Design review of a minibinder for Ruminococcus inorganic pyrophosphatase

The surface that the binder covered on Ruminococcus inorganic pyrophosphatase included a histidine-rich turn, an acidic loop and a pair of neighboring aromatic residues. All structures and binding effects described here were predictions drawn from computer-built interfaces, and none was measured.

Target sequence: MTVRVTVDRPIGHIHHGHAYKVNYGYVQGVIGGDGHEQDAYILDSSIDFPVDSYVGEVIAVAVRDDDVENKWIVSNEKWTADEIYDKIGFIEKYFKTQIYLIENYPAHLL

Starting sequence of the 70-residue binder: GELERYMAELNRYPRMSKAAIMRILNGLERQAAGSAELSRIVRELIEAARRDEYKADDIKLAIRMLEAAQ

The predicted pose of the binder on its target:
């Protein structure tokens, strides 16, 4: 599934005490579990600088324990679940998060 | 405790009133009083909420930072 992520937490900006190590934002027009637009991490080995938006595929879902919302992982590259966690752990270390590659995630739950 | 209850509210209710958000943030301000860094973060969140610019995830992160500092 190809989506456009609008970045509102770019790499290198401190947002409420957190320096984002990847570009992070939301998928416009897709409503997430909290009733707001779907949050997404951008993972791309060629992008280590802030961007305004990104077009890629949903490759994985980060599911936090007891949370009605999940986080999408968007990329044009292949990543293992462990590699994904290494990139998003700067935030996700504060939660009980499981990474599901999209091929292992029920399509009806997207 | 208090922080756990705030987290549960934020995780379960996709739409919270501004009054409910401000109640939680005022509680976090009390919890952060022993740390200049955490107090600054919570005050930034309070100001963002007053401008209707908050996101629940930012508040959840602050709760987890407070828990980690204890």
């Amino acid at each position: 599934m190809t989506v456009r992520v609008t970045v509102d937490r770019p790499i290198g900006h401190i947002h409420h005490g957190h320096a984002y190590k990847v570009n992070y934002g939301y998928v416009q027009g897709v409503i997430g579990g909290d009733g707001h637009e779907q949050d997404a991490y951008i993972l791309d080995s060629s992008i280590d600088f802030p961007v305004d938006s990104y077009v890629g595929e949903v490759i994985a879902v980060a599911v936090r324990d007891d949370d009605v919302e999940n986080k999408w992982i968007v990329s044009n590259e292949k990543w293992t679940a462990d590699e994904i966690y290494d990139k998003i752990g700067f935030i996700e270390k504060y939660f009980k998060t499981q990474i599901y590659l999209i091929e292992n995630y029920p399509a009806h739950l997207l | 405790g208090e922080l756990e209850r705030y987290m549960a509210e934020l995780n379960r209710y996709p739409r919270m009133s501004k009054a409910a958000i401000m109640r939680i943030l005022n509680g976090l301000e009390r919890q952060a009083a022993g740390s200049a860094e955490l107090s600054r973060i919570v005050r930034e969140l309070i100001e963002a909420a007053r401008r209707d610019e908050y996101k629940a995830d930012d508040i959840k992160l602050a709760i987890r930072m407070l828990e980690a500092a204890q």

At the outset, the binder's fourth helix supplied most of the contacts. Its Leu61, Arg64 and Met65 lay on a patch formed by target His18, Tyr94 and Phe95, while its Asp57, Asp58 and Lys60 formed salt bridges. The third helix rested against target His16 and Gly17, and the first met the acidic loop around target Asp66 and Asp67.

Design 1. With p.Asn11Gln, binding was predicted to be better than that of the starting design. Both amides, on the first helix, lay against target Asp66 and Asp67 and shared a main-chain hydrogen bond with target Val68, so the local contacts did not explain the gain. Elsewhere, binder Asp57 was no longer near the like charge of target Asp67, which may have helped. This became the working design.

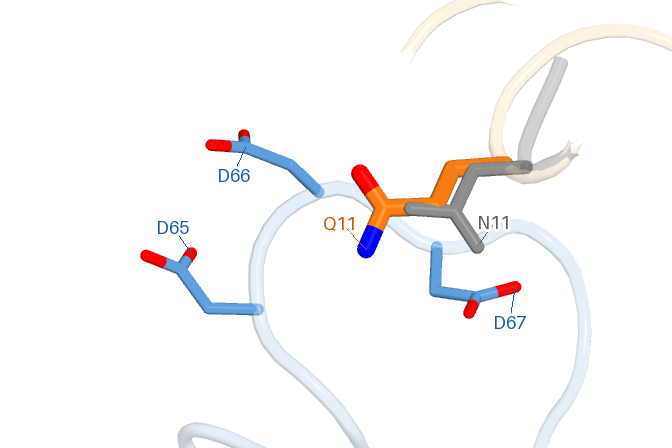
The p.Asn11Gln site beside target Asp65, Asp66 and Asp67, with the old side chain in gray, the new one in orange and target residues in blue. Throughout, dashed lines are the polar contacts of just the one model drawn; the text counts only contacts that most of the models share.

Design 2. In simulations of the complex, the variant carrying p.Leu45Lys and p.Arg64Lys was predicted to bind far less favorably than the working design. Binder Lys45, on the third helix, still touched target His16, but binder Glu44 lost its hydrogen bond to that histidine. Binder Lys64 lay on target Tyr94 and Phe95 without arginine's bond to the Tyr94 backbone. A charge may have been poorly suited to the leucine's place, although this pair alone could not show that. Neither mutation was kept.

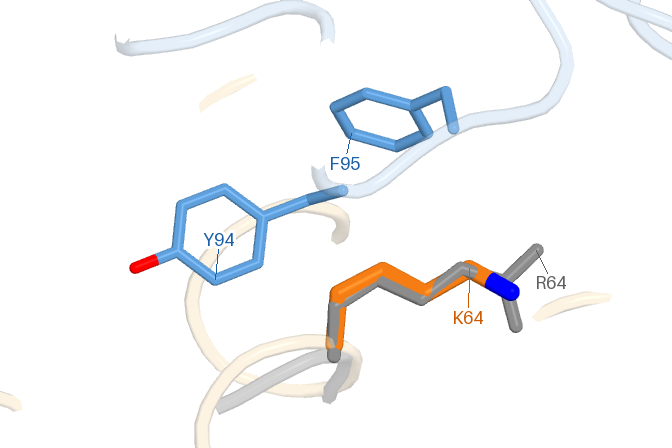
The p.Arg64Lys site with target Tyr94 and Phe95.

Design 3. Under p.Arg12Met, p.Arg15Tyr, p.Lys60Glu and p.Leu61Val, predicted affinity fell steeply, and the binder could not be placed reliably. The two arginines had made only peripheral contacts. Binder Lys60, however, had paired with target Asp67 and Glu69, which would probably repel glutamate, and valine offered less reach than leucine toward target His18, Ile91, Tyr94 and Phe95. The effects could not be separated, and all four mutations were dropped.

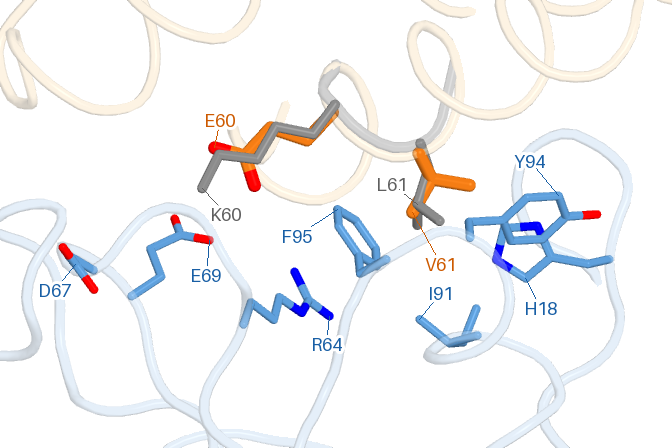
The p.Lys60Glu and p.Leu61Val sites among target His18, Asp67, Glu69, Tyr94 and Phe95.

Design 4. The variant with p.Arg64Lys alone was predicted to engage the target about as strongly as the working design, which stayed in place. Lysine gave up the hydrogen bond to the backbone of target Tyr94 but touched both Tyr94 and Phe95. That bond therefore seemed dispensable, and the large loss in design 2 pointed to p.Leu45Lys, by itself or in combination.

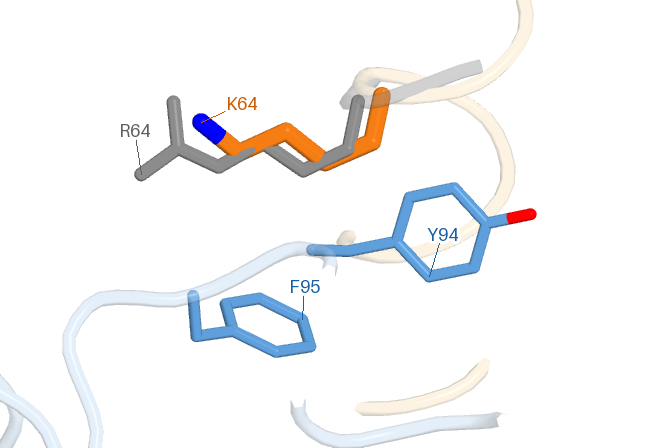
Target Tyr94 and Phe95 beside the binder's p.Arg64Lys mutation.

Design 5. When p.Met7Tyr, p.Lys55Glu, p.Asp57Gln and p.Arg64Lys were made together, the expected binding was better. On the first helix, methionine had only grazed target Phe95, whereas tyrosine lay against Phe95 and Asp66 and hydrogen-bonded to Asp67. At binder loop position 55, a like-charge encounter with target Arg9 became a salt bridge, though near target Asp8. Binder Gln57 traded salt bridges with target Arg64 and Lys71 for hydrogen bonds to target Tyr24 and Asp39, and binder Lys64 paired with target Asp66. No single mutation could be credited from this comparison, and all four entered the working design.

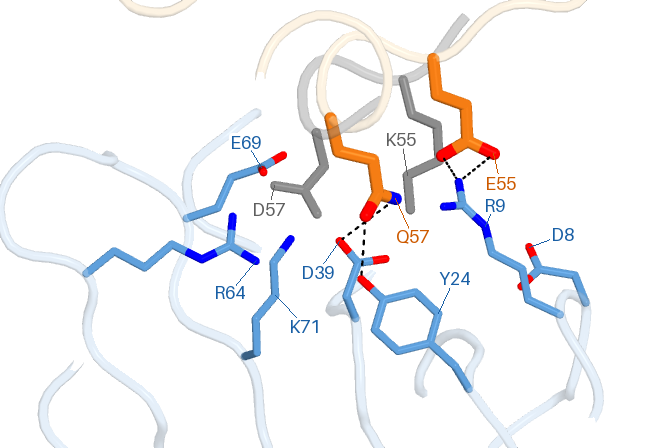
The p.Asp57Gln and p.Lys55Glu sites with target Asp8, Arg9, Tyr24, Asp39, Arg64 and Lys71.

Design 6. The variant with p.Asp58Thr and p.Lys60His was predicted to bind less favorably than the working design. Threonine found hydrogen bonds to target His16 and His18, but lost aspartate's salt bridge to Arg9 and its bond to His15. Binder His60 made no lasting contact where lysine had paired with target Asp67. The new bonds apparently did not make up for the lost charge pairs, and the variant was set aside.

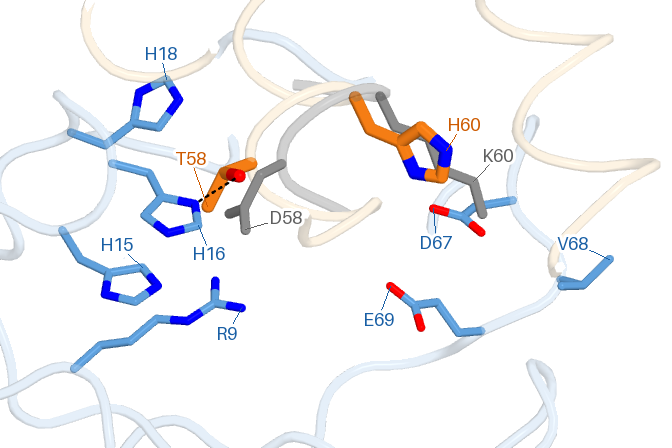
The p.Asp58Thr and p.Lys60His sites with target Arg9, His15, His16, His18 and Asp67.

Design 7. Under p.Glu44Arg, p.Leu45Trp, p.Asp58Asn and p.Met65Trp, computed affinity dropped sharply. The first three positions had all touched target His16, and binder Met65 had rested on target His18 and Tyr94. Two bulky indoles and the loss of two acids may have been too much for this surface, but no dependable complex emerged to show it. None was retained.

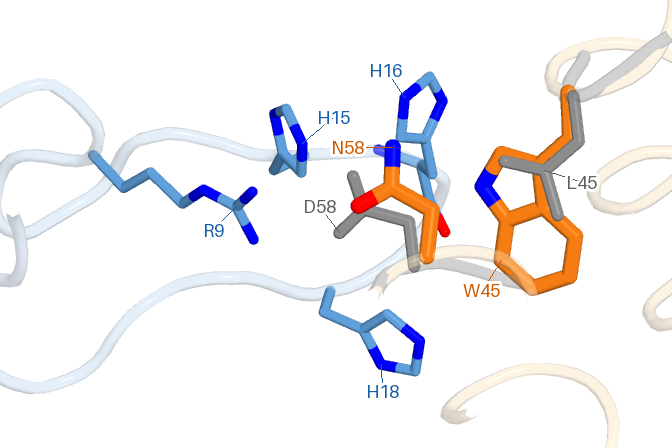
The p.Asp58Asn and p.Leu45Trp mutations, laid onto the earlier design's pose, near target Arg9, His15, His16 and His18.

Design 8. The variant with p.Ala19Glu and p.Ala56Val was predicted to engage the target more strongly than the working design. Neither position, on the second and fourth helices respectively, held a steady target contact before or after, and binder Gln57 lost its hydrogen bond to target Asp39. The contacts thus left the gain unexplained. Both mutations were carried forward.

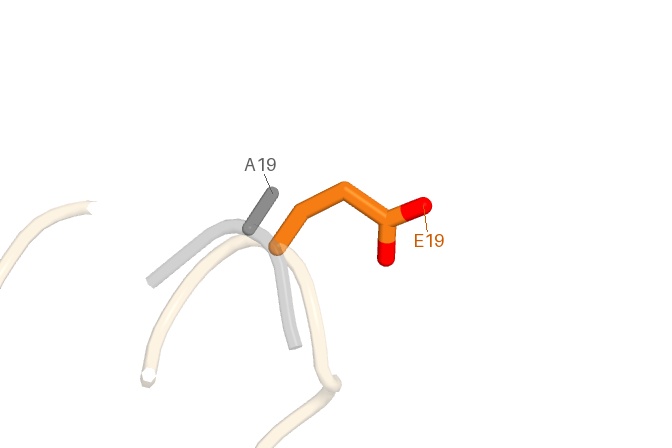
The p.Ala19Glu site, with no target residue near enough to be drawn.

Design 9. With p.Ile41Leu and p.Lys64Tyr, binding was expected to be far poorer, and the binder's placement became uncertain. Binder Ile41 had fitted against target His16 and Gly17, a fit that leucine's different branching might have disturbed. Tyrosine could in principle have suited target Tyr94 and Phe95, but could not replace lysine's salt bridge to Asp66. The pair was discarded.

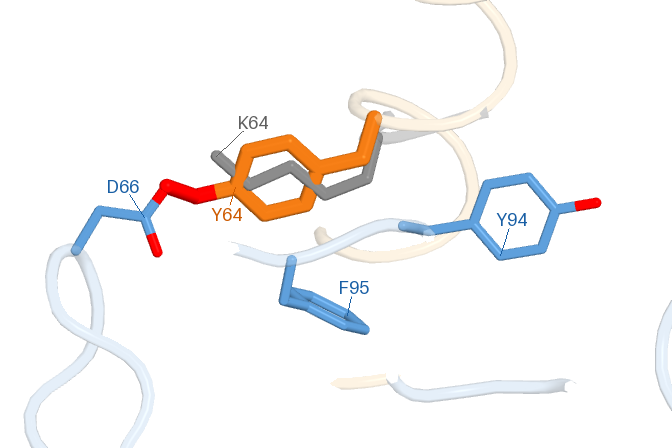
The p.Lys64Tyr site with target Asp66, Tyr94 and Phe95.

Design 10. The variant with p.Pro14Tyr and p.Glu44His was computed to bind less favorably and was not kept. Where the loop proline had only brushed the target, tyrosine lay on target Asp34 and Gly35 and bonded to the Gly35 backbone. On the third helix, however, histidine lost glutamate's hydrogen bonds to the side chain and backbone of target His16. That loss, or the removal of a loop-stiffening proline, may have outweighed the added contact.

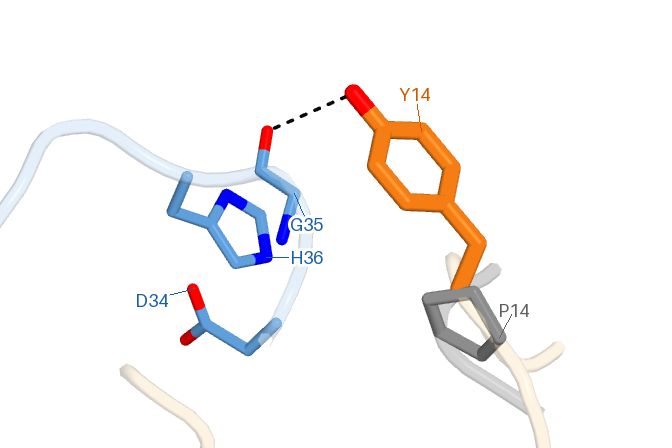
The p.Pro14Tyr site with target Asp34, Gly35 and His36.

Design 11. Under p.Ile41Met, p.Glu55Asn, p.Lys60Arg and p.Leu61Phe, predicted affinity went far down, with no trustworthy arrangement of the complex. Asparagine removed the charge that had paired with target Arg9. The other mutations kept their chemical class but changed shape against the histidine turn, acidic loop and aromatic patch, so poor fit was also plausible. The working design stood.

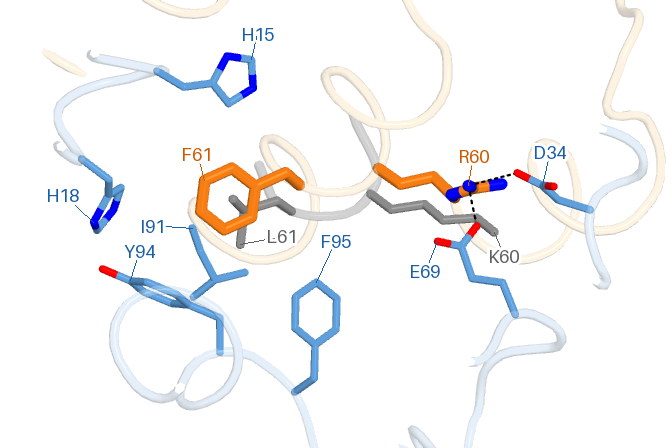
The p.Leu61Phe and p.Lys60Arg sites with target His18, Glu69, Ile91, Tyr94 and Phe95.

Design 12. The p.Ala48Ser variant was computed to engage the target about as strongly as the working design. Both small side chains, on the third helix, only skimmed target His16. Binder Gln57 regained its hydrogen bond to target Asp39 without evident benefit, and alanine was retained.

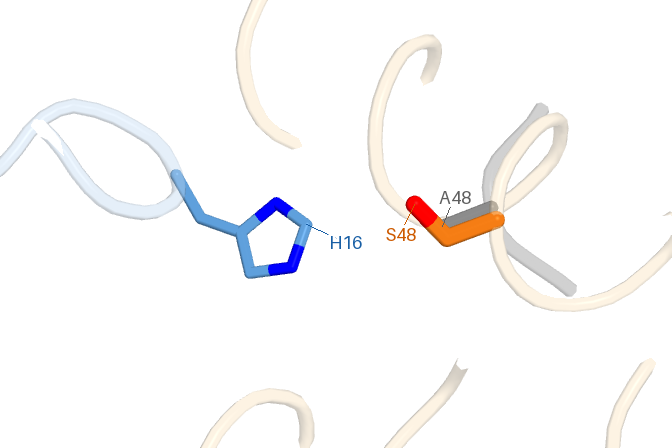
The p.Ala48Ser site beside target His16.

Design 13. With p.Ala49Gly, binding was predicted to be comparable. Neither residue at this third-helix position had a persistent target contact, and glycine's usual cost to helix stability did not show in the result. The mutation was not adopted.

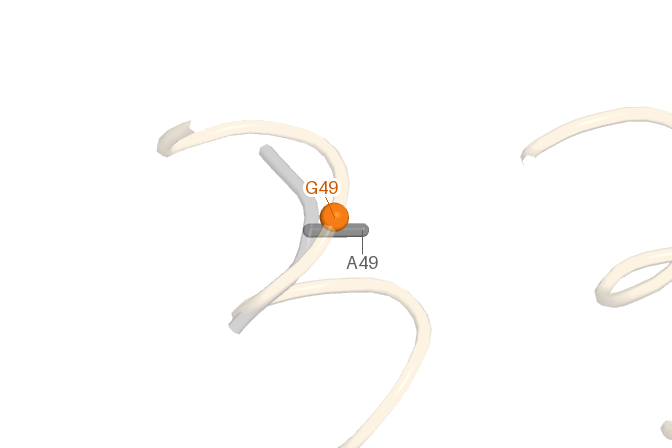
The p.Ala49Gly site, with no target residue within drawing distance.

Design 14. In the simulated complex, the variant with p.Tyr7Gln and p.Leu61His was predicted to bind far less favorably and had no well-defined position. Binder Tyr7 had touched target Asp66 and bonded to Asp67, while binder Leu61 had sat among target His18, Tyr94 and Phe95. A polar imidazole probably suited those rings poorly, though losing the tyrosine could also have mattered. Both mutations were dropped.

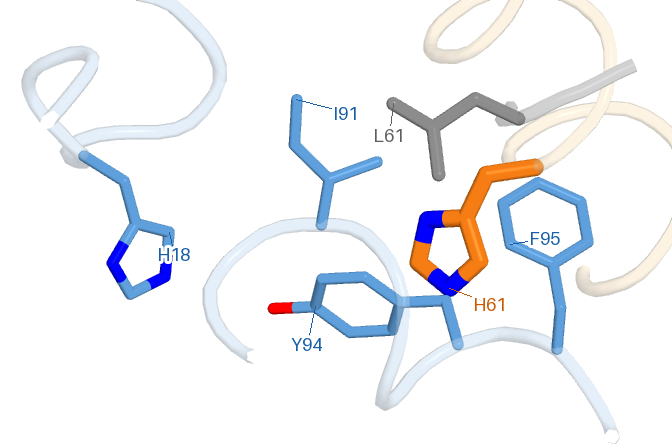
The p.Leu61His site with target His18, Ile91, Tyr94 and Phe95.

Design 15. Under p.Leu61Tyr and p.Lys64Met, modelled affinity fell heavily, and the new contacts could not be established. Both positions had lain on target Tyr94 and Phe95. Tyrosine may have fitted badly in leucine's space, and methionine kept a long chain but lacked the charge that had paired with target Asp66. Neither was carried forward.

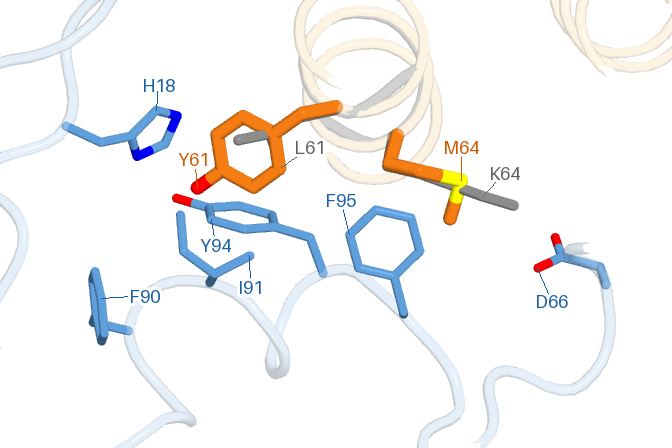
The p.Lys64Met and p.Leu61Tyr mutations, overlaid on the earlier design's pose, with target His18, Asp66, Tyr94 and Phe95.

Design 16. The variant with p.Tyr7Glu, p.Gln11Tyr, p.Leu45Met and p.Leu61Asn was predicted to engage the target far less strongly, and it gave no reliable complex. In the old arrangement, glutamate would have faced the acidic loop, and tyrosine would have replaced a glutamine bonded to the backbone of target Asp66 and Val68. Methionine would have met target His16, and a short polar amide the aromatic patch. Any of these could have contributed, and all were rejected.

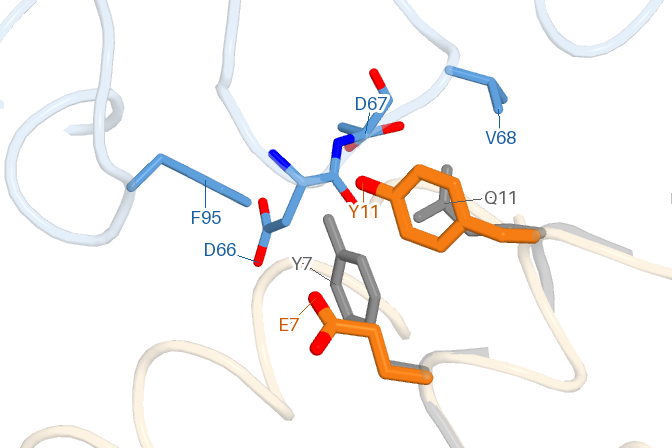
The p.Gln11Tyr and p.Tyr7Glu mutations, placed on the earlier design's pose, with target Asp66, Asp67, Val68 and Phe95.

Design 17. With p.Gln57Leu, the expected binding was poorer. Leucine still touched target Arg9 but lost both the packing and the hydrogen bond that glutamine had made with target Tyr24. This lone mutation suggested that the site needed a polar group as well as bulk, and glutamine stayed.

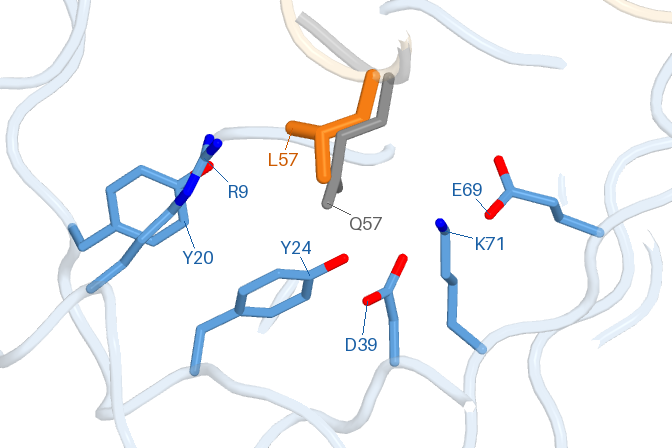
The p.Gln57Leu site with target Arg9, Tyr24 and Asp39.

Design 18. In simulations, the variant with p.Asp58Tyr and p.Leu61Val was predicted to bind far less favorably. Tyrosine hydrogen-bonded to target Arg9 and Tyr20, but gave up aspartate's salt bridge to Arg9 and its bond to His15. Valine reached target Tyr94 and Phe95 but no longer His18, and binder Ile41 came away from target His16 and Gly17. The pair seemed to unsettle the fit along the histidine turn and was not kept.

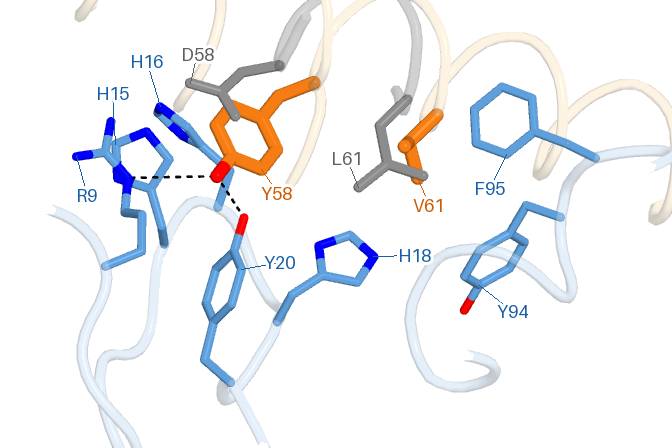
The p.Asp58Tyr and p.Leu61Val sites with target Arg9, His15, His18, Tyr20, Tyr94 and Phe95.

Design 19. Under p.Gln57Asp, a return to the starting residue, predicted affinity went down. Aspartate recovered the salt bridges to target Arg64 and Lys71, but lost the bond to Tyr24 and sat near the negative charges of target Asp39, Asp67 and Glu69. Taken with design 17, this suggested that a neutral amide suited these mixed charges better than an acid or a hydrocarbon. Glutamine was retained.

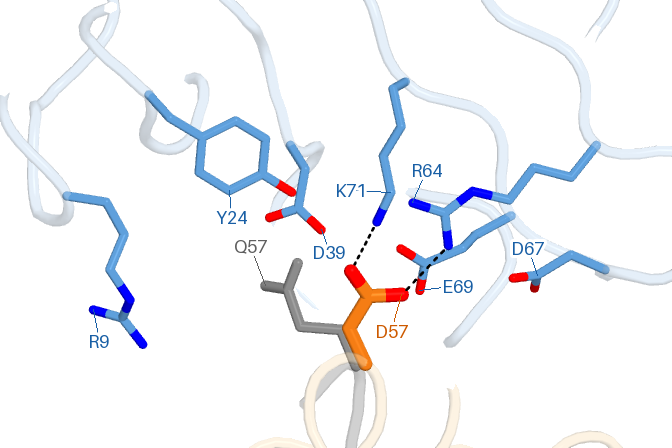
The p.Gln57Asp site with target Tyr24, Asp39, Arg64, Asp67, Glu69 and Lys71.

Design 8 was the best overall, with a confidently modelled interface and far better predicted binding than the start. It carried p.Met7Tyr, p.Asn11Gln, p.Ala19Glu, p.Lys55Glu, p.Ala56Val, p.Asp57Gln and p.Arg64Lys.

Final sequence: GELERYYAELQRYPRMSKEAIMRILNGLERQAAGSAELSRIVRELIEAARRDEYEVQDIKLAIKMLEAAQ

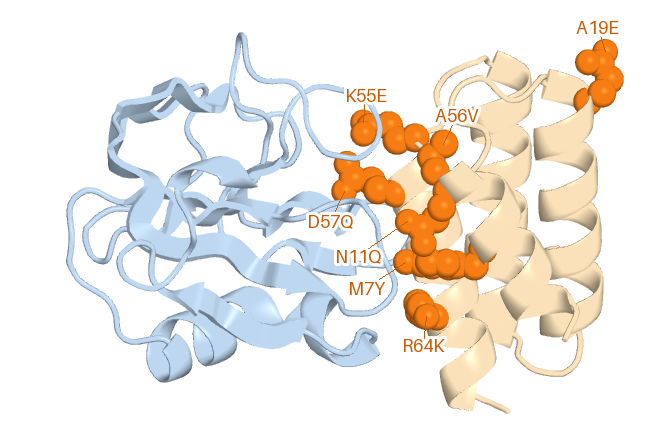
The whole final complex, with the target in pale blue, the binder in pale orange and side chains that differ from the start as orange spheres.

The predictions favored an interface built on the binder's fourth helix, with Leu61 and Met65 on the target's aromatic patch and matched charges around them. Binder Glu55 and Asp58 paired with target Arg9, while binder Lys60 and Lys64 met the acidic loop. On the flanks, binder Tyr7 and Gln11 hydrogen-bonded to that loop, and the aliphatic Ile41 and Leu45 joined the hydrogen-bonding Glu44 around target His16. Single mutations supported glutamine at binder positions 11 and 57. The other preferences rested on grouped mutations, including the unexplained benefit of binder Glu19 with Val56.

The predictions disfavored aspartate or leucine at binder position 57, and every combination that replaced binder Ile41, Glu44, Leu45, Asp58 or Lys60. Every design that replaced binder Leu61, whether with a smaller, aromatic or polar residue, fared far worse, although that position was never changed alone. On this evidence, the target favored a binder that kept its aliphatic packing and salt bridges intact and offered a neutral hydrogen-bonding side chain where the target's positive and negative charges lay close together.